# Designing a minibinder against GspG

The target is GspG, the major pseudopilin of the type II secretion system of Roseimicrobium sp. ORNL1.

Target sequence: MGGVIFVGGSFFTSSIMGKKKESFGEVAQQVLASDKQVFATALDAYRYTAGSYPTTEQGLEALTEKPTTDPVPSRWYPYLPMLPKDPWNQPYKYRYPAVKSKKEYDVYSVGEDGVDGTADDVGNW

Starting binder: EEEEEDDDEELKRLIRRLIYRRLKMIAKMADLPGFDPSVFDEDDLDDDDLERIVETAIEIFEELKDSGNELDYNIVKYNIQVIKYLYEYLQ

Structure prediction before any mutation:
């Protein structure tokens, strides 16, 4: 009946007690980590059904709308209902083939400064 | 000191907005009947709003657990993890 507090509440409390107040940058890292998993999951599903990852031109939009540029997938469905934005409310960037990541594609946020190709870029690398 | 308080309140507003946006995404994915995320004002969320958002997110997760749709389940799972993190930060 008393349940193991460790099952939920006690474990959370333990984890938080040793943690200092976080900046928005640290919060943003958690959001970015989640979005990388979301995109990886959806992109893998796209590849499985369409036969390849979207091209750079097709972009992440291929996950929400059927591409009209070649190669046009013969099998497609909406993998996401909408594209998440990064913590600064900017679209994520995508390129295929990858330039920086160890994956076949790059998915990244341009960071707070909003400028692509700077040290602020945070991706699946 | 007043500047520091304004920064803290702005940070909390940004975090609340992040929680809301995550809920909106997973609610659309689950097609939860009767749920309308526009009931919440993204820029004016209070503690009661956040509690309802978190409860709704858990409900969506439980619905998807039984659906057999592994893609949707995994995407919602990732979003729930971040919602829980963000909500606990605000406590």
């Amino acid at each position: 009946m008393g349940g193991v507090i460790f099952v939920g509440g006690s474990f959370f409390t333990s984890s938080i007690m040793g943690k200092k107040k976080e900046s928005f940058g640290e919060v943003a890292q958690q959001v970015l980590a989640s979005d990388k998993q979301v995109f990886a999951t959806a992109l893998d599903a796209y590849r499985y059904t369409a036969g390849s990852y979207p091209t750079t031109e097709q972009g992440l939009e291929a996950l929400t709308e059927k591409p009209t540029t070649d190669p046009v997938p013969s099998r497609w469905y909406p993998y996401l209902p909408m594209l998440p934005k990064d913590p600064w409310n900017q679209p994520y960037k995508y390129r295929y083939p990858a330039v920086k990541s160890k994956k076949e594609y790059d998915v990244y946020s341009v960071g707070e400064d909003g400028v692509d190709g700077t040290a602020d870029d945070v991706g699946n690398w | 000191e007043e500047e520091e308080e304004d920064d803290d309140e702005e940070l909390k507003r940004l975090i609340r907005r992040l929680i809301y946006r995550r809920l909106k995404m997973i609610a659309k994915m689950a097609d939860l009947p009767g749920f309308d995320p526009s009931v919440f004002d993204e820029d004016d969320l209070d503690d009661d709003d956040l509690e309802r958002i978190v409860e709704t997110a858990i409900e969506i997760f439980e619905e998807l657990k039984d659906s057999g749709n592994e893609l949707d389940y995994n995407i919602v799972k990732y979003n729930i993890q971040v919602i829980k993190y963000l909500y606990e930060y605000l406590q």

All structures and effects on binding described here are computed predictions, not laboratory measurements.

## The target's loop and helix

Is changing the binder from M to D at position 25 and E to D at position 88 favourable or unfavourable for binding? Unfavourable, by prediction, so the starting design remains the reference, the best design so far. Binder M25, in helix 1, lies against target L80, M82 and P84, whereas D25 reaches only M82, and binder K24 loses its own contact with M82. A short, charged side chain probably suits this nonpolar loop poorly. Position 88 has no steady contact either way, although its share cannot be separated.

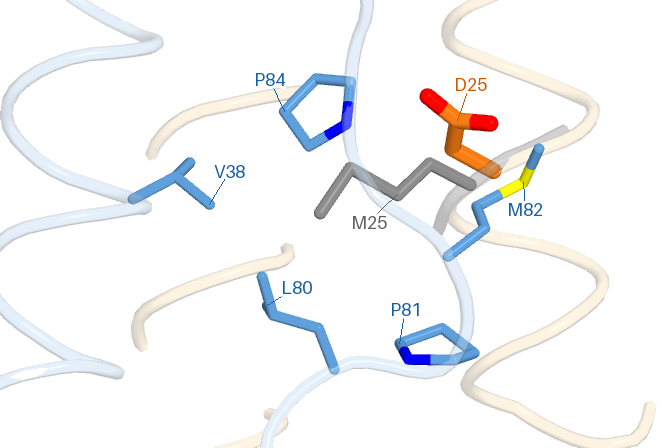
M to D at position 25 near target V38, L80, P81, M82 and P84, with the old side chain gray, the new one orange and target residues blue. Dashes in these pictures mark polar contacts in a single prediction; some don't hold up in repeat predictions, and the text doesn't count them.

Is Y to I at position 78 good or bad for binding? Good, the prediction says, and this mutant becomes the reference. The tyrosine, in binder helix 3, hydrogen bonds to target S34 through backbone and touches Q37 and V38. Isoleucine gives up that bond but nestles against all three, suggesting that a compact, branched side chain fits this stretch of target helix better.

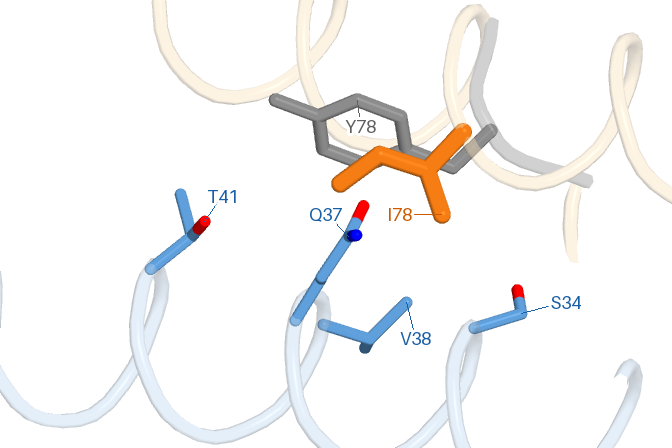
Y to I at position 78, with target S34, Q37, V38 and T41.

Could I to K at position 75 weaken the interaction? Yes, it is expected to weaken it greatly. Binder I75 sits among target V38, T41 and L80, and with lysine the binder cannot be placed reliably at all. There are no new contacts to interpret, but burying a charge in this largely nonpolar patch is a plausible cause.

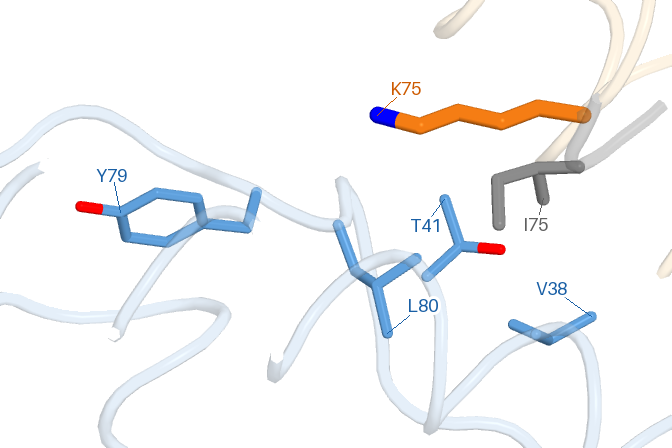
I to K at position 75, with target V38, T41, Y79 and L80.

## Binder helix 1 and the periphery

With L to I at position 11, M to E at position 29 and E to M at position 88, does the mutant retain, exceed or fall short of the reference's binding? It is predicted to fall far short. Binder I11 still meets target F24, and M88 picks up target I16, but E29 only grazes target P81, where methionine rested. The binder shifts, and its L71 leaves target T41 and A45. A charge beside the proline ring may be costly, though no single change can be blamed.

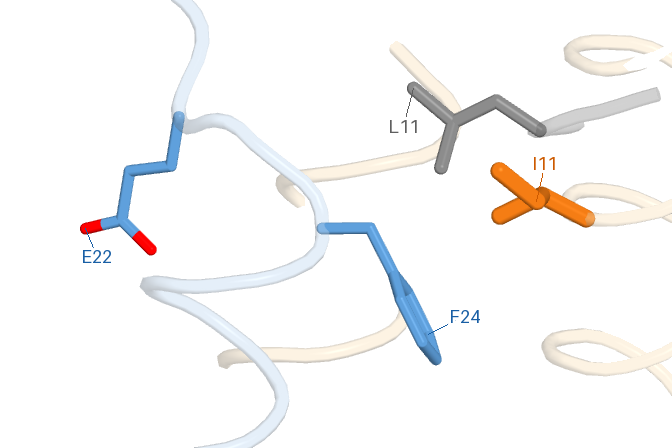
L to I at position 11, with target E22 and F24.

Do K to E at position 24 and K to R at position 28 improve binding? No, they give a predicted regression. Binder E24 touches target M82 as the lysine did, while position 28 keeps target P81 but loses M82. Elsewhere, binder M25 parts from target P81, and binder V82 from target V31. Looser packing may account for the result, with either change potentially responsible.

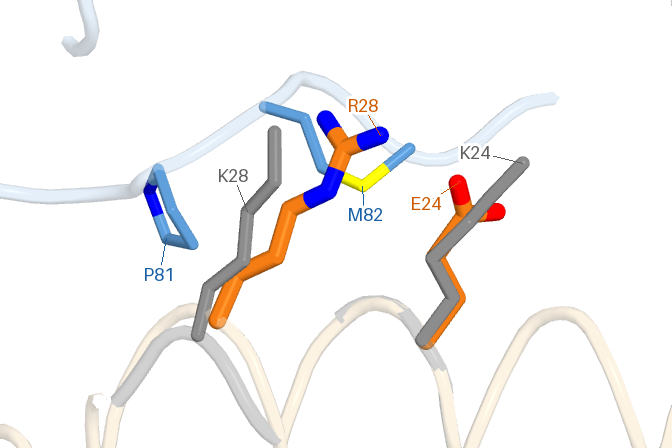
K to E at position 24 and K to R at position 28, with target P81 and M82 and the old binder laid onto the new pose.

Is the mutant with D to T at position 6 and F to Y at position 61 a stronger or weaker binder? Stronger, as modelled, and both changes enter the reference. Position 6 lies in a binder loop and position 61 in helix 2. Neither touches the target steadily before or after, so the contacts do not explain the gain.

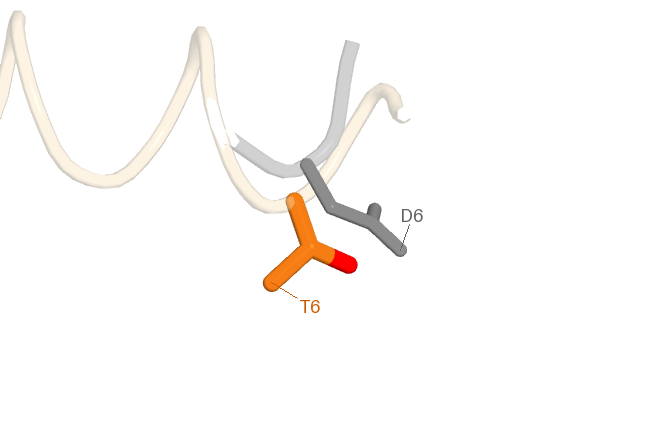
D to T at position 6, with the old binder overlaid on the new pose and no target residue close enough to draw.

Are E to A at position 3, R to F at position 21 and I to L at position 75 together favourable or unfavourable? Strongly unfavourable for predicted binding. Binder position 21 trades target N89 for M82, L83, P84 and K85, while position 75 keeps target V38 and T41 but loses L80. Position 3 makes no steady contact. The pose shifts, pulling binder L14 off target F24 and binder I15 off target V27, so the new contacts may come at the expense of the original fit.

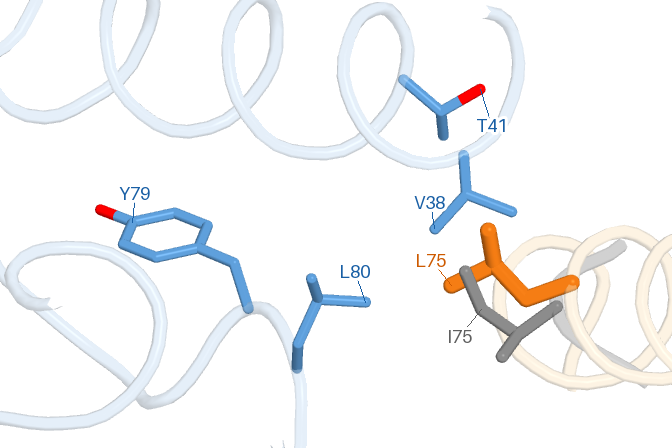
I to L at position 75, with target V38, T41, Y79 and L80 and the old binder overlaid on the new pose.

Is E to A at position 3 alone good or bad for binding? Neither, by prediction, and it is not kept. Neither side chain at this binder loop position engages the target steadily. That points to positions 21 and 75, singly or together, as the likelier source of the previous loss.

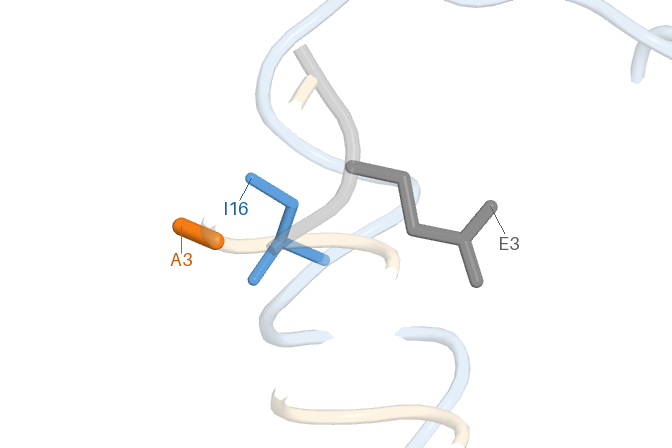
E to A at position 3, with target I16 and the old binder overlaid on the new pose.

Could D to E at position 8 weaken the interaction? Unlikely; binding is expected to stay similar, and the reference stands. Binder D8 forms a salt bridge with target K21 in the starting design but has no steady contact in the current reference. Glutamate keeps the charge, and its extra reach finds no lasting partner.

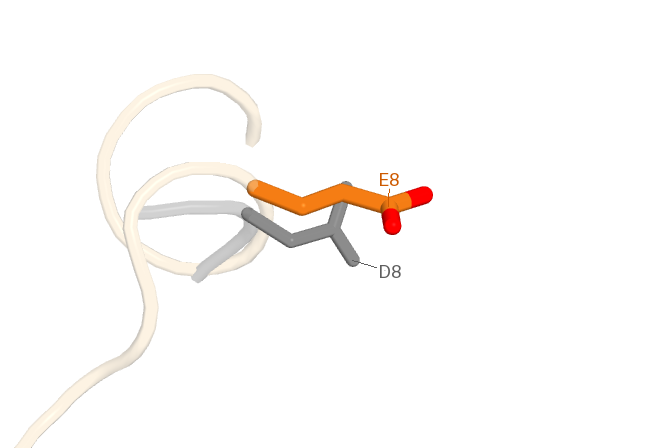
D to E at position 8, with the old binder overlaid on the new pose and no target residue close enough to draw.

## Along binder helices 1 and 3

Does the mutant with R to K at position 21 and V to A at position 82 match, exceed or fall short of the reference? Its computed binding falls far short. Binder K21 hydrogen bonds to target N89, which the arginine leaned against. Binder V82 fits against target V31 and S34, but alanine merely brushes S34, and the pose shifts. Lost nonpolar bulk may outweigh the new bond, although the two changes are not tested apart.

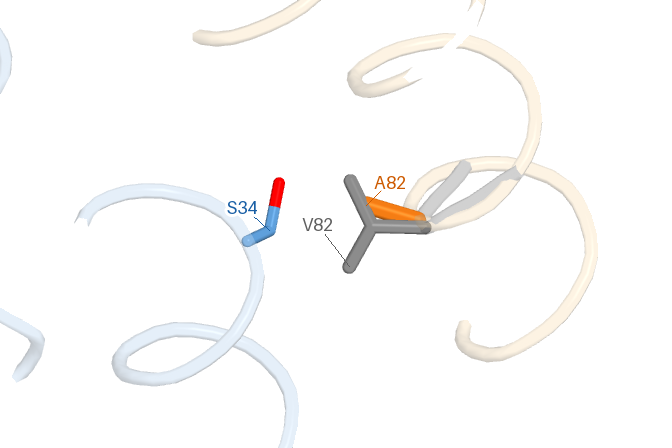
V to A at position 82, with target S34 and the old binder overlaid on the new pose.

Do D to E at position 8, I to L at position 80 and E to D at position 88 improve binding? Yes, an improvement is predicted, and all three join the reference. None of these conservative changes makes a steady target contact, but binder R22 gains a hydrogen bond to the backbone of target K85. The benefit may therefore be indirect. It cannot be assigned to one change, though the one at position 8 looked neutral alone.

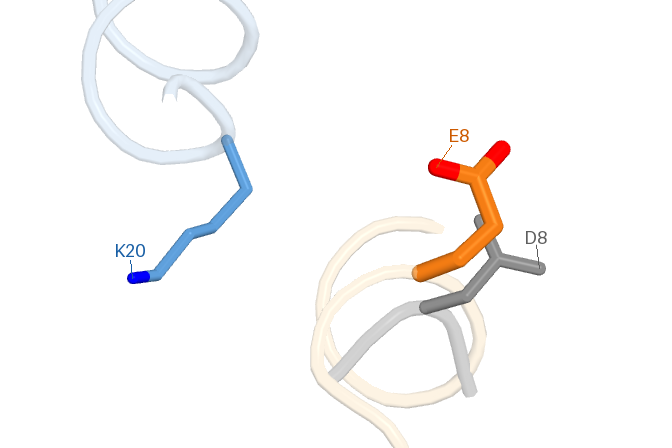
D to E at position 8, with target K20.

Does L to I at position 14 make a stronger or weaker binder? Weaker, in the prediction. Binder L14 rests on the ring of target F24, which isoleucine scarcely reaches. Binder R21 also loses target N89, and binder R22 its bond to target K85. The two side chains are the same size, so branching closer to the backbone probably spoils the fit.

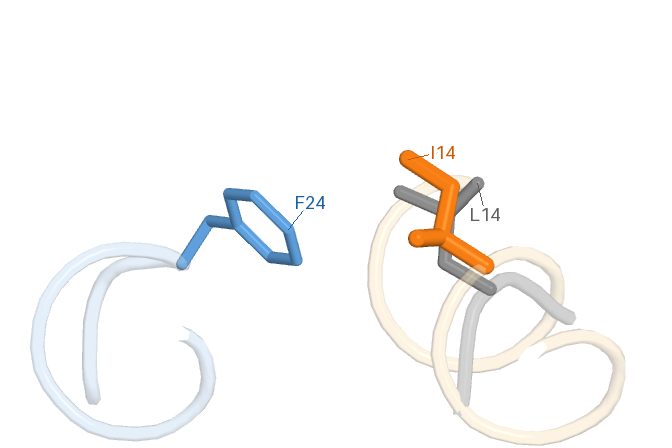
L to I at position 14, with target F24.

Is pairing R to L at position 21 with L to V at position 86 favourable or unfavourable? Very unfavourable for modelled binding. Binder R21 lies along target N89, whereas leucine only skims M82 and N89. Position 86 has marginal contact with target V27 and V31 either way. The binder shifts, its L14 leaving target F24 and its K28 leaving target M82. Every mutant replacing R21 has shifted and fared much worse, which suggests that arginine helps set the pose, but each carries other changes too.

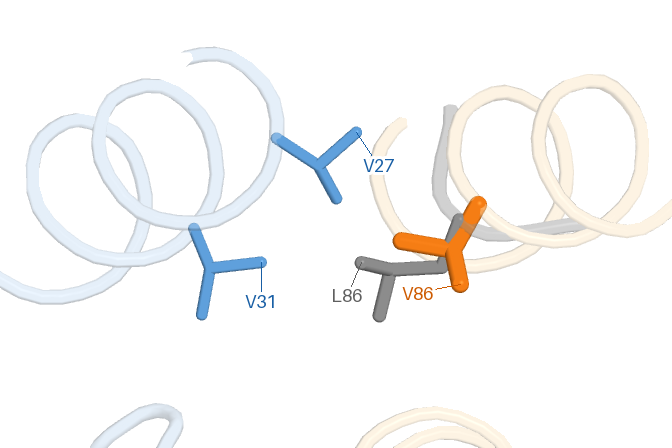
L to V at position 86, with target V27 and V31 and the old binder overlaid on the new pose.

## Around target P81 and T41, and the flank of binder helix 3

Is K to R at position 28 alone good or bad for binding? Neither, as computed, so the reference keeps lysine. Arginine preserves the contacts with target P81 and M82 and adds a hydrogen bond to the P81 backbone, without evident benefit. This casts suspicion on K to E at position 24 in the earlier pair, although the reference has changed since.

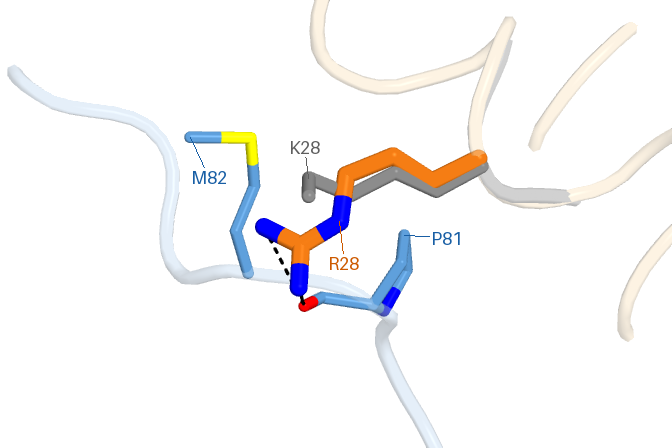
K to R at position 28, with target P81 and M82.

Could N to L at position 74 and Q to K at position 81 weaken the interaction? Unlikely; predicted binding stays similar, and neither change is kept. Binder L74 settles against target T41, which asparagine hardly touched, while binder position 81 remains without a steady partner. An added contact does not necessarily make a better design.

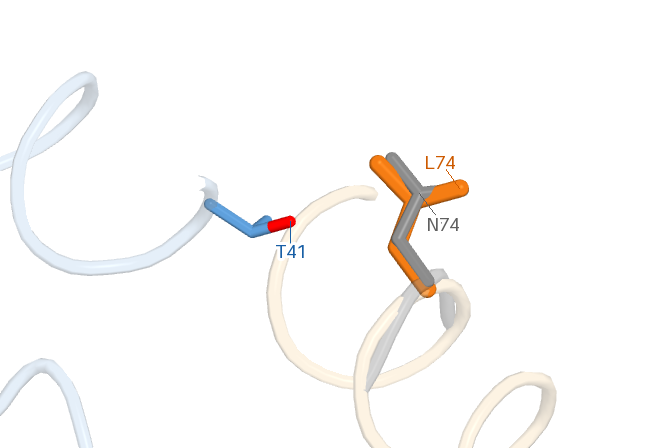
N to L at position 74, with target T41.

With K to L at position 84, does binding match, exceed or fall short of the reference? It is expected to fall short by a wide margin. Neither side chain at this helix 3 position contacts the target steadily. Binder R22 loses its hydrogen bond to the backbone of target K85, but the contacts offer little else to explain so large a drop.

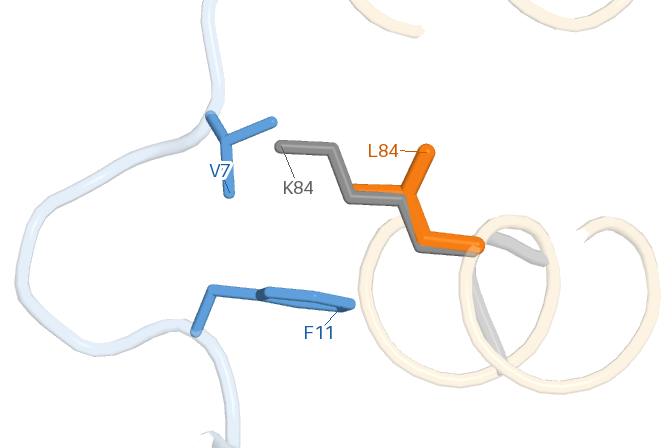
K to L at position 84, with target V7 and F11 and the old binder overlaid on the new pose.

Does M to G at position 25 improve binding? No, it is a large predicted regression. Binder M25 spans target P81, M82 and P84 in the reference, and with glycine no reliable arrangement emerges. Glycine removes the side chain and can destabilize a helix. Together with the aspartate mutant, this suggests that the target loop needs a long, nonpolar partner here.

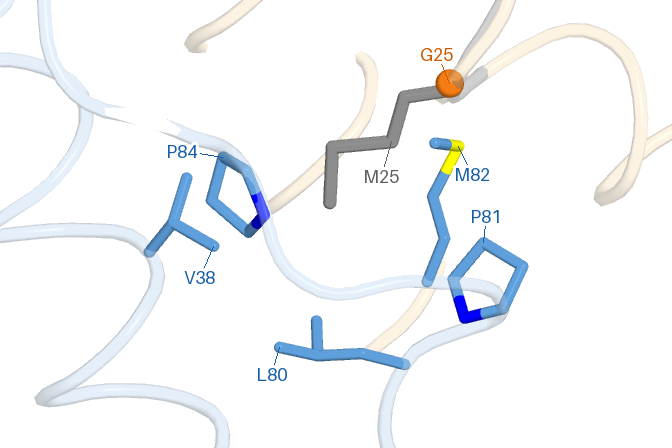
M to G at position 25, with target V38, L80, P81, M82 and P84 and the mutant laid onto the earlier design's pose.

Does I to Y at position 75 give a stronger or weaker binder? Much weaker, according to the prediction. Tyrosine keeps target V38 and L80, loses T41, and reaches P81 and M82, hydrogen bonding to the M82 backbone. The pose shifts, taking binder M25 and K28 off target P81 and binder L71 off target T41. The ring seems too large to fit without displacing its neighbours.

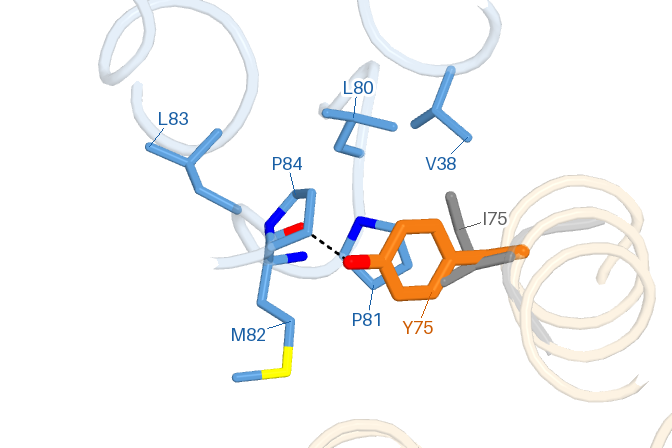
I to Y at position 75, with target V38 and L80 through P84 and the old binder overlaid on the new pose.

## The whole interface

The best design carries D to T at position 6, D to E at position 8, F to Y at position 61, Y to I at position 78, I to L at position 80 and E to D at position 88. It is predicted to bind far better than the starting design, and its interface is modelled with confidence.

Final binder: EEEEETDEEELKRLIRRLIYRRLKMIAKMADLPGFDPSVFDEDDLDDDDLERIVETAIEIYEELKDSGNELDYNIVKINLQVIKYLYDYLQ

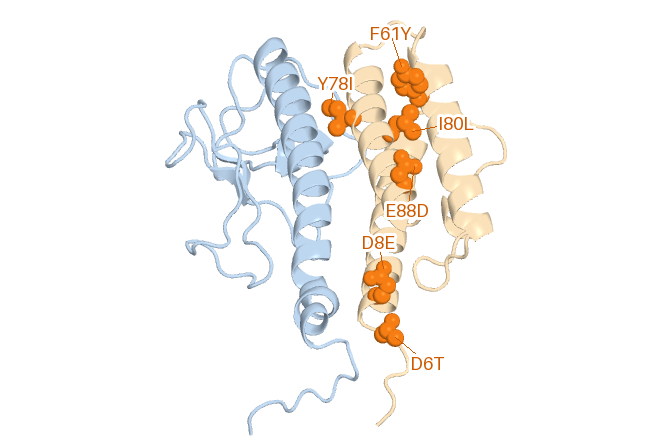
The final complex, with the target pale blue, the binder pale orange and side chains that differ from the start as orange spheres.

So what does this target want from a binder? The predictions favour closely fitted nonpolar side chains on two helices. On binder helix 3, L71 and I75 cover the patch around target T41, I78 meets target S34, Q37 and V38, and V82 meets target V31 and S34, while binder Y85 and Y89 lie on target V27. Compact, branched residues appear to suit positions 75, 78 and 82, and isoleucine at 78 is the only gain traced to a single change.

On binder helix 1, they favour leucines at 11 and 14 against target F24, isoleucine at 15 against target V27, and the long side chains of M25, K28 and M29 against the loop around target P81. Binder R21 lies against target N89, while binder R22 forms a salt bridge with target D35 and a hydrogen bond to the backbone of target K85.

The predictions argue against charge or a bulky ring at binder position 75, a short or absent side chain at 25, isoleucine at 14 and leucine at 84. Less certainly, they discourage acids at 24 and 29, shrinking V82 and replacing R21. Above all, they favour preserving the pose, since every mutant that shifts it fares much worse, whatever contacts it gains.